Researcher: The target is a YdhG-like domain-containing protein from Alphaproteobacteria.

Target sequence: MGKSQTVEEFLSALSHRRIDDIRALRRILLGVDPGVSERIKWNAPSFCWAGDDRITMRLHPGDRLELILHRGVKTKDASTFRFVDPTGRIEWAAPDRGVVRINDPEADIEELVALAKAWFAATA

Starting antibody Fv, numbered sequentially along each chain: VH: EVKLLESGGGLVQPGGSQKLSCAASGFPFDLYRMSWVRQAPGKGLEWIGEIRAVSGSVNYTPSLKDKFIISRDNAKNTLYLQMSKVRSEDTALYYCARKRGYYIDYWGQGTTLTVSS VL: DIVMTQAAFSNPVTLGTSASISCRSSKSLLSSDGKYALYWYLQKPGQSPQLLIYQASKRNSGVPDRFSSSGSGTDFTLRISRVEAEDVGVYYCAQGREGTLTFGGGTKLEIK

In silico complex, binder last:
């Protein structure tokens, strides 16, 4: 047994108090564009665009639910990378790596779609 | 444009059962929580409950929990309200409502249930 | 349970003057995210309710700026400057804290 889990298999086995919010957030992110795909990365659902992971959930510790906005696993030169945050909600760890805390994804559907579209476009 | 169209009202005898429907269009129905709210004649608004978009979990007003069943069919963009053992106090206008997190941002026109004696 | 209290009638107002509608909750409506779970709805005669104010102070899209709301904790006020004939109706406050939605009894706005 060395096969990767699907996102659905991972979620079905997950013990997390915010599982309903996680499933809602997954549905929102998949709905951003038909070209978005999903896999498990860093022990969490990850959403891929243009051949690489770009938005990955952070679910630990506890009841944490965050989106990590990033440009994949390999470090890239960010000295000229610029992104205009349409939500004002990103907590930046680096010029091209940010964190968004999720309280209620069903309250923020349009904002989350807009953020994901902008991030995918900027990192394509 | 968001549209919510309720149906299934009408005249029902006391002790009977009824199922109301709400056809939704103009938005991605499977991303939004939905609610039912009722308004008895000359009275205020009473929230019945909400149903989550993906999980289908339902949260009811506690005093109404055993009378109503809220369900949804995301493939048909339809919300349902099943009622049982209706009484004259259940006579009301029943609204379908879209939730945005914790509040309602769109309301249907309502369908009237009348419980005759 | 959180109880929402409103007077059934506002003082009658003359067109073009200001009106205020009060709402009290039995518990604080401050949510863990720092936002107030307090909402205002207008039901015009013969119509469905419509959202006016969310999160205690934010106007819904298309709501005129003569509508405003203030308050904190348990006490909230909807203000209508320059009242127009189309503002007639019943105003409901509602709370959404803790996963339920509870409406006040409604306040009827009357014009002299």
């Amino acid at each position: 047994m060395g096969k990767s889990q699907t996102v659905e298999e991972f979620l079905s086995a997950l013990s997390h108090r915010r599982i309903d919010d996680i499933r809602a957030l997954r549905r929102i992110l998949l709905g951003v564009d038909p070209g978005v795909s999903e896999r498990i990365k860093w022990n969490a659902p990850s959403f891929c665009w243009a051949g690489d992971d770009r938005i990955t959930m952070r679910l630990h510790p506890g009841d944490r639910l965050e989106l990590i906005l990033h440009r994949g696993v390999k470090t890239k030169d960010a000295s000229t990378f610029r992104f205009v945050d349409p939500t004002g909600r990103i907590e930046w760890a680096a010029p091209d790596r940010g964190v968004v805390r999720i309280n209620d994804p069903e309250a923020d559907i349009e904002e989350l779609v807009a953020l994901a579209k902008a991030w995918f476009a900027a990192t394509a | 444009e968001v549209k919510l169209l309720e149906s299934g009202g009408g005249l029902v005898q006391p002790g009977g059962s009824q199922k109301l429907s709400c056809a939704a269009s103009g938005f991605p129905f499977d991303l939004y929580r939905m609610s039912w709210v009722r308004q008895a004649p000359g009275k205020g608004l009473e929230w019945i409950g909400e149903i989550r978009a993906v999980s289908g979990s339902v949260n009811y007003t506690p005093s109404l929990k055993d009378k109503f069943i809220i369900s949804r069919d995301n493939a048909k963009n339809t919300l349902y309200l099943q009622m049982s053992k209706v009484r004259s106090e259940d006579t009301a206008l029943y609204y379908c409502a879209r939730k945005r997190g914790y509040y309602i941002d769109y309301w249907g026109q309502g369908t009237t249930l009348t419980v005759s004696s | 349970d959180i109880v929402m209290t409103q007077a059934a009638f506002s003082n009658p107002v003359t067109l073009g003057t200001s009106a205020s509608i009060s709402c009290r909750s039995s518990k604080s409506l401050l949510s863990s995210d720092g936002k107030y779970a307090l909402y205002w709805y207008l039901q015009k005669p013969g119509q469905s309710p419509q959202l006016l104010i969310y999160q205690a102070s934010k106007r819904n899209s298309g709501v005129p700026d003569r509508f405003s709301s203030s308050g904190s904790g348990t006490d909230f006020t909807l203000r209508i400057s320059r009242v127009e004939a189309e503002d007639v109706g019943v105003y409901y406050c509602a709370q959404g804290r803790e996963g339920t939605l509870t409406f006040g009894g409604g306040t009827k706005l009357e014009i002299k």

Modeller: The structures and binding changes here are a model's predictions, not experimental observations.

Researcher: Would heavy-chain G101Y, in CDR-H3, make a stronger or a weaker candidate?

Modeller: Weaker, the prediction says. Glycine makes a backbone-to-backbone hydrogen bond with target E106. With tyrosine, that bond moves to target A107, and the residue also engages target D108. Despite new contacts nearby, heavy-chain R33 loses its salt bridge to target E106, which may be the greater cost. The starting sequence remains the working design.

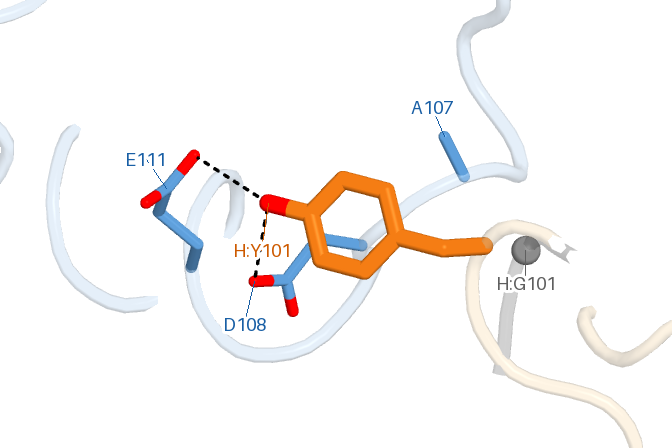
Heavy-chain G101Y by target A107, D108 and E111, with the old binder laid onto the new pose, the old side chain gray, the new one orange and target residues blue. Here and below, any dashes link polar atoms that lie close in one sampled model; some don't hold up in repeat predictions, and the text doesn't count them.

Researcher: What verdict would you give heavy-chain Y32N, in CDR-H1?

Modeller: Very unfavourable; predicted binding falls sharply. Tyrosine rests against target I109 and hydrogen-bonds to target E110. With asparagine, the model finds no reliable placement for the antibody. A short polar side chain probably cannot replace the ring's hydrophobic surface. Tyrosine stays.

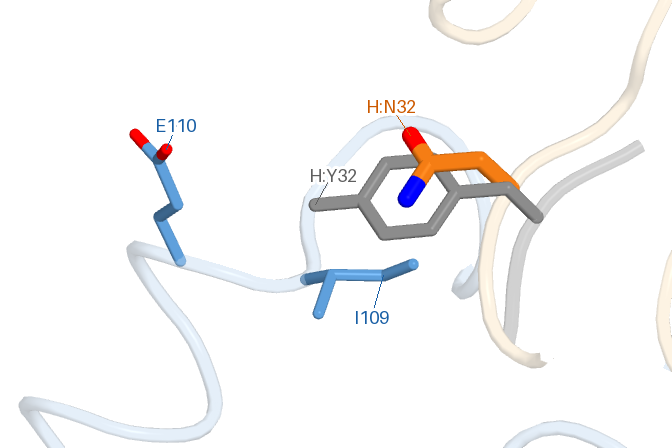
Heavy-chain Y32N with target I109 and E110.

Researcher: Is heavy-chain R100K, in CDR-H3, a gain or a loss?

Modeller: A predicted gain. Arginine lies against target A107, hydrogen-bonds to its backbone and forms a salt bridge with target E110. Lysine retains the positive charge, but here only the packing on A107 survives. Heavy-chain V54 picks up target R23, while heavy-chain Y102 loosens from target D104. These contacts don't readily explain the improvement. R100K enters the working design.

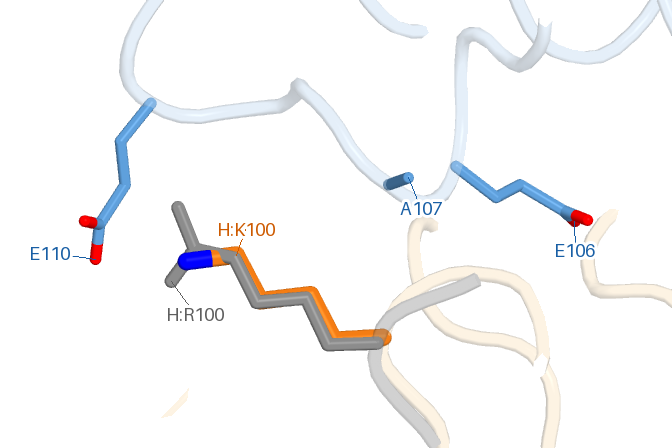
Heavy-chain R100K with target E106, A107 and E110.

Researcher: Is heavy-chain G101L better, worse or a tie?

Modeller: Far worse, as modelled. Glycine supplies the backbone bond to target E106, whereas leucine leaves the complex without a dependable pose. A side chain may obstruct that close approach or disfavour the loop's shape. We keep glycine.

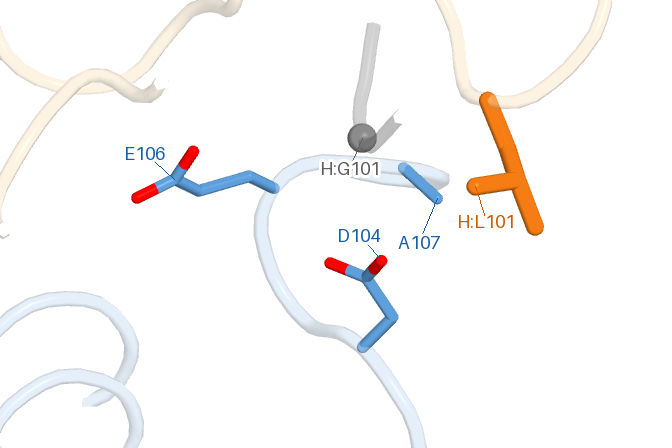
Heavy-chain G101L with target D104, E106 and A107.

Researcher: Would heavy-chain G101N be stronger or weaker?

Modeller: Weaker, by prediction. As with tyrosine, the backbone bond switches from target E106 to A107. The antibody shifts, gaining contacts such as a salt bridge from heavy-chain R52 to target D104. However, heavy-chain D30 loses its salt bridge to target R27, and heavy-chain L31 leaves target R27 and I28. That looks like a poor trade, and the working design stands.

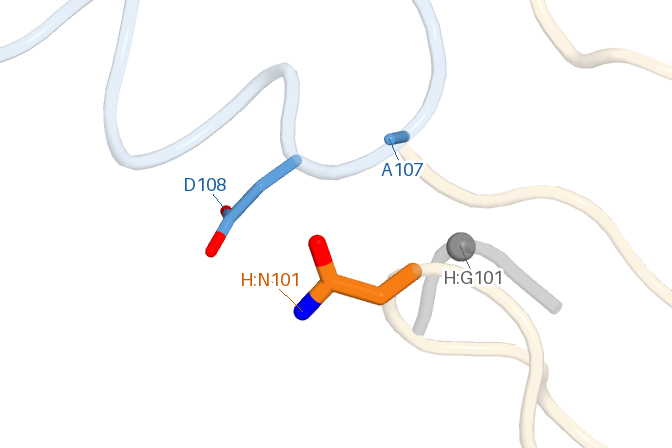
Heavy-chain G101N by target A107 and D108, with the old binder laid onto the new pose.

Researcher: What is your verdict on heavy-chain G101A?

Modeller: Strongly unfavourable for computed binding. Glycine's bond to target E106 gives way to an arrangement too uncertain to interpret. Alanine adds only a methyl group yet fares worse than tyrosine, so bulk alone is no explanation. The loop may need backbone angles that glycine adopts most easily. Glycine stays.

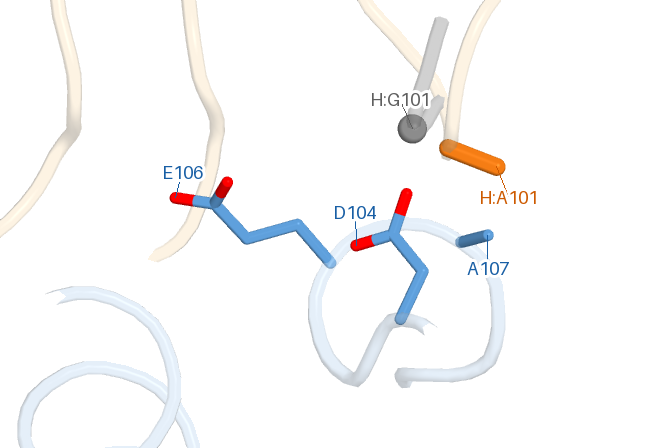
Heavy-chain G101A by target D104, E106 and A107, with the variant laid onto the earlier design's pose.

Researcher: Do you see heavy-chain Y32F as a gain or a loss?

Modeller: A predicted loss, though milder than with asparagine. Both rings sit against target I109, and heavy-chain V54 loses its contact with target R23. The missing hydroxyl may matter, but its bond to target E110, seen at the start, isn't evident in the working design, so the cause is uncertain. We retain tyrosine.

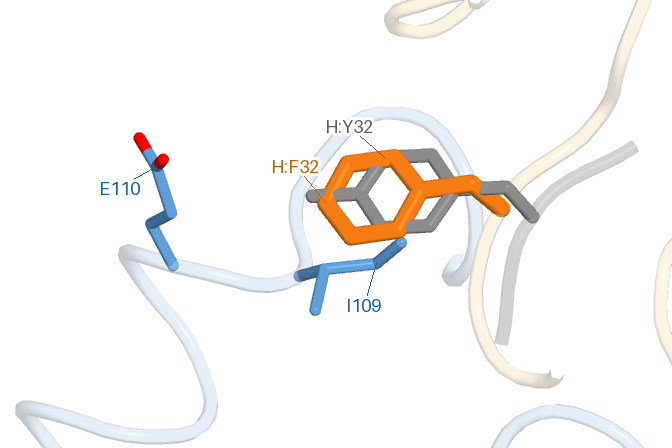
Heavy-chain Y32F with target I109 and E110.

Researcher: Better, worse or a tie for heavy-chain S55D, in CDR-H2?

Modeller: Much worse in the prediction. Serine nestles against target D20 and hydrogen-bonds to it. With aspartate, no trustworthy pose emerges. Replacing a hydrogen-bond donor with a negative charge beside another carboxylate probably causes repulsion. Serine stays.

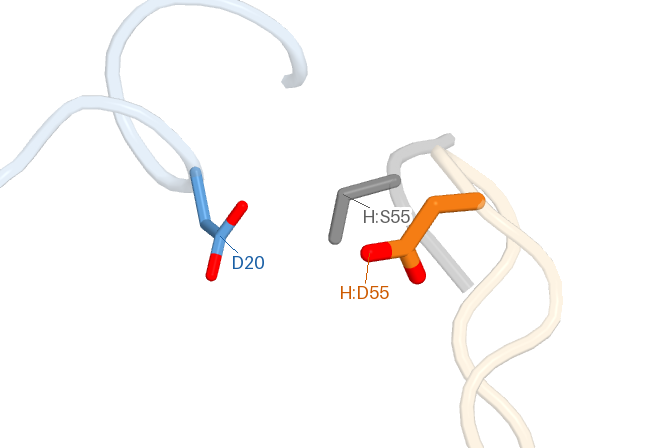
Heavy-chain S55D with target D20.

Researcher: Would heavy-chain L31Y, in CDR-H1, give a stronger or a weaker candidate?

Modeller: Stronger, according to the model. Leucine and tyrosine both contact target R27, I28 and I109. The longer, uncharged side chain may fill this largely hydrophobic patch more completely. Heavy-chain D30 also settles against target R27, although light-chain D33 loses a hydrogen bond to target N103. L31Y joins R100K in the working design.

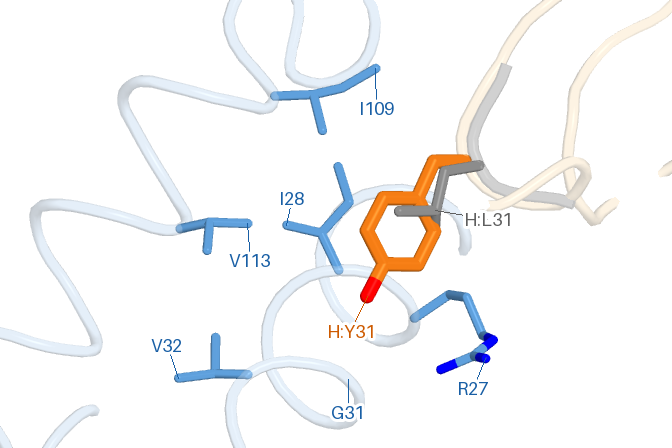
Heavy-chain L31Y with target R27, I28, G31, V32, I109 and V113.

Researcher: How would you judge heavy-chain Y31M?

Modeller: Neutral; predicted binding is about flat. Methionine reaches the same target residues, R27, I28 and I109. A long, flexible, nonpolar side chain apparently serves about as well as a ring. The working design keeps tyrosine.

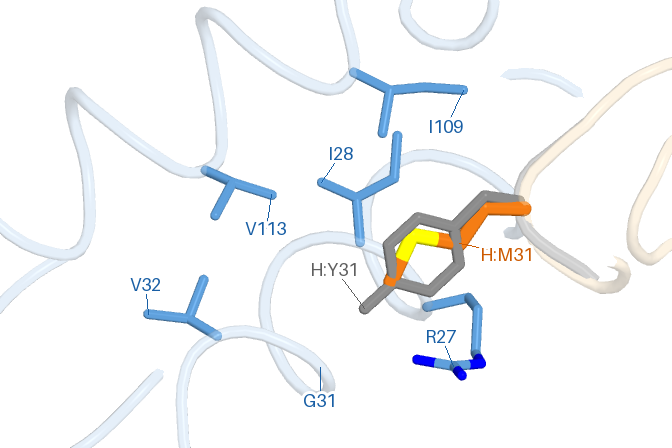
Heavy-chain Y31M with target R27, I28, G31, V32, I109 and V113.

Researcher: And heavy-chain Y31F, a gain or a loss?

Modeller: Neither; the prediction is a wash. Phenylalanine preserves tyrosine's contacts with target R27, I28 and I109, suggesting that the hydroxyl adds little and nonpolar packing does the work. Tyrosine remains.

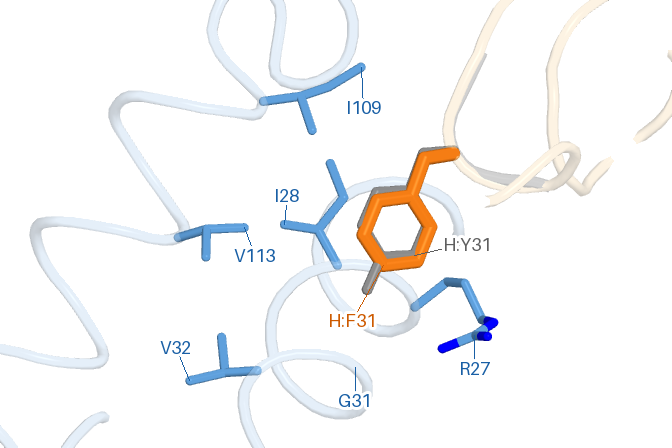
Heavy-chain Y31F with target R27, I28, G31, V32, I109 and V113.

Researcher: Would you call heavy-chain R33P, in CDR-H1, better, worse or a tie?

Modeller: Worse, as computed. Arginine forms salt bridges with target D104 and E106, while proline only grazes E106. The antibody shifts: heavy-chain Y31 gains target E110 and V113, but both it and heavy-chain D30 lose target R27. The missing positive charge is a likely cause, though proline may also distort the loop. We keep arginine.

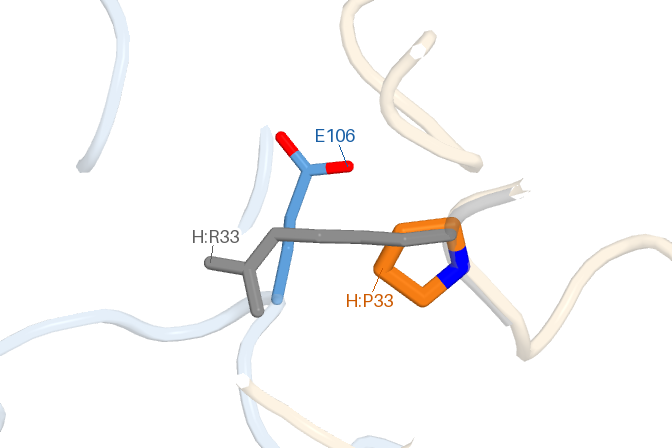
Heavy-chain R33P by target E106, with the old binder laid onto the new pose.

Researcher: Is heavy-chain Y31E stronger or weaker?

Modeller: Far weaker, the model predicts. Tyrosine covers target R27, I28 and I109, but with glutamate the docking becomes unreliable. Although R27 offers a positive partner, placing a carboxylate against the isoleucines is probably too costly. Tyrosine stays.

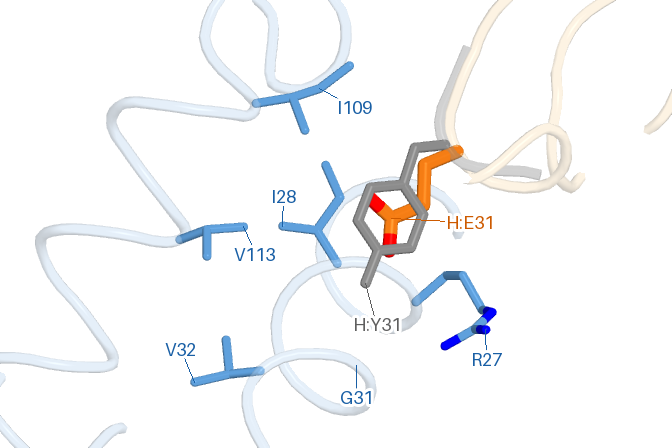
Heavy-chain Y31E by target R27, I28, G31, V32, I109 and V113, with the variant laid onto the earlier design's pose.

Researcher: What verdict does heavy-chain Y102S, in CDR-H3, get?

Modeller: Favourable; predicted binding rises. Tyrosine only brushes target D104, and serine makes no persistent contact with the target. Direct contacts therefore don't explain the gain, though shedding a little-used ring might help the loop settle. Y102S is carried into the working design.

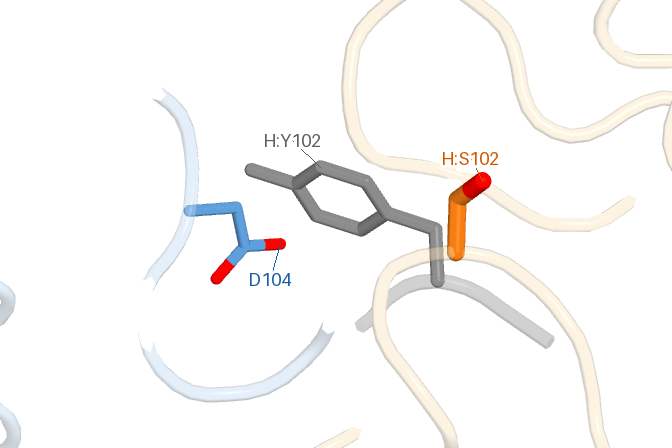
Heavy-chain Y102S with target D104.

Researcher: Is heavy-chain K100E a gain or a loss?

Modeller: A large predicted loss. In the working design, lysine lies against target A107 and now also forms a salt bridge with target E110. Glutamate keeps the A107 contact but loses the bridge, and its negative charge is probably repelled by this acidic stretch. We keep lysine.

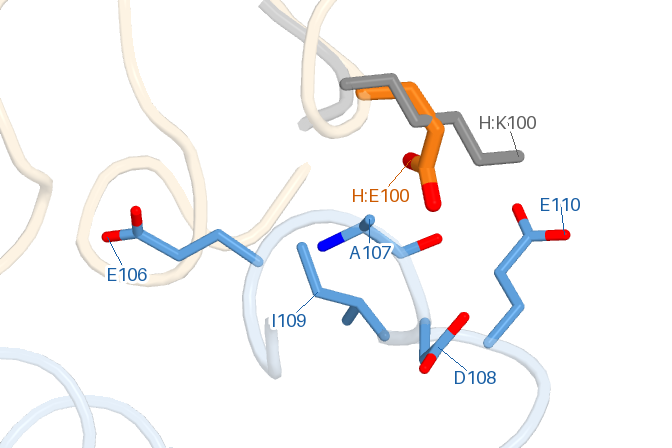
Heavy-chain K100E with target E106, A107, D108, I109 and E110.

Researcher: With L31Y and Y102S now present, is heavy-chain G101A better, worse or a tie?

Modeller: Far worse again, by prediction. This time there is a pose to read: alanine rests on target A107, the backbone bond to target E106 is gone, and heavy-chain K100 loses its own contact with A107. Even a methyl group appears to upset the loop's fit. Glycine stays.

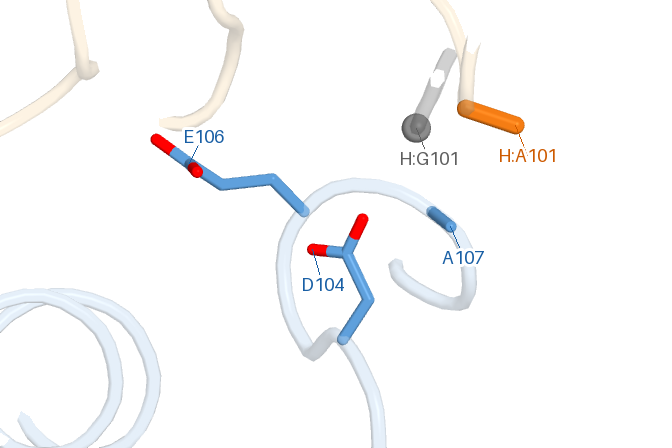
Heavy-chain G101A with target D104, E106 and A107.

Researcher: Which design is best overall?

Modeller: The one carrying heavy-chain L31Y, R100K and Y102S, with the light chain unchanged. It is predicted to bind far better than the start, and its interface is modelled with confidence.

Final sequence: VH: EVKLLESGGGLVQPGGSQKLSCAASGFPFDYYRMSWVRQAPGKGLEWIGEIRAVSGSVNYTPSLKDKFIISRDNAKNTLYLQMSKVRSEDTALYYCARKKGSYIDYWGQGTTLTVSS VL: DIVMTQAAFSNPVTLGTSASISCRSSKSLLSSDGKYALYWYLQKPGQSPQLLIYQASKRNSGVPDRFSSSGSGTDFTLRISRVEAEDVGVYYCAQGREGTLTFGGGTKLEIK

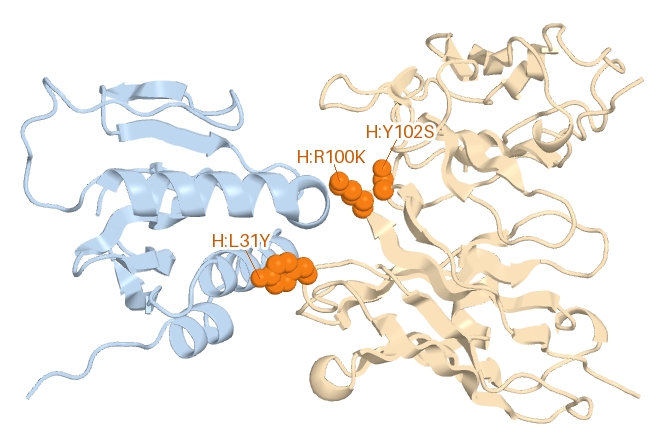
The final complex, with the target pale blue, the binder pale orange and the side chains that differ from the start as orange spheres.

Researcher: What does this target want from a binder?

Modeller: The predictions favor positive charges and hydrogen-bond donors facing its acidic residues. Heavy-chain R33 pairs with target D104 and E106, heavy-chain R52 with target D21 and E106, and heavy-chain K100 with target E110; at that last position, lysine outperforms arginine. Heavy-chain S55 and S57 hydrogen-bond to target D20. In the opposite charge pairing, heavy-chain D30 meets target R27, and light-chain D33 adds a hydrogen bond to target N103. Of these, R52, S57, D30 and D33 are never varied, so their roles rest on the modelled structure alone.

The patch formed by target R27, I28 and I109 favors a large, uncharged side chain at heavy-chain 31, where tyrosine, phenylalanine and methionine fare about equally. Heavy-chain 32 prefers tyrosine against target I109. Heavy-chain 101 does best as glycine, with its backbone bonded to target E106, and serine beats tyrosine at heavy-chain 102.

The predictions argue against acidic residues at heavy-chain 31, 55 and 100, asparagine or phenylalanine at 32, proline at 33, and every side chain tried at 101.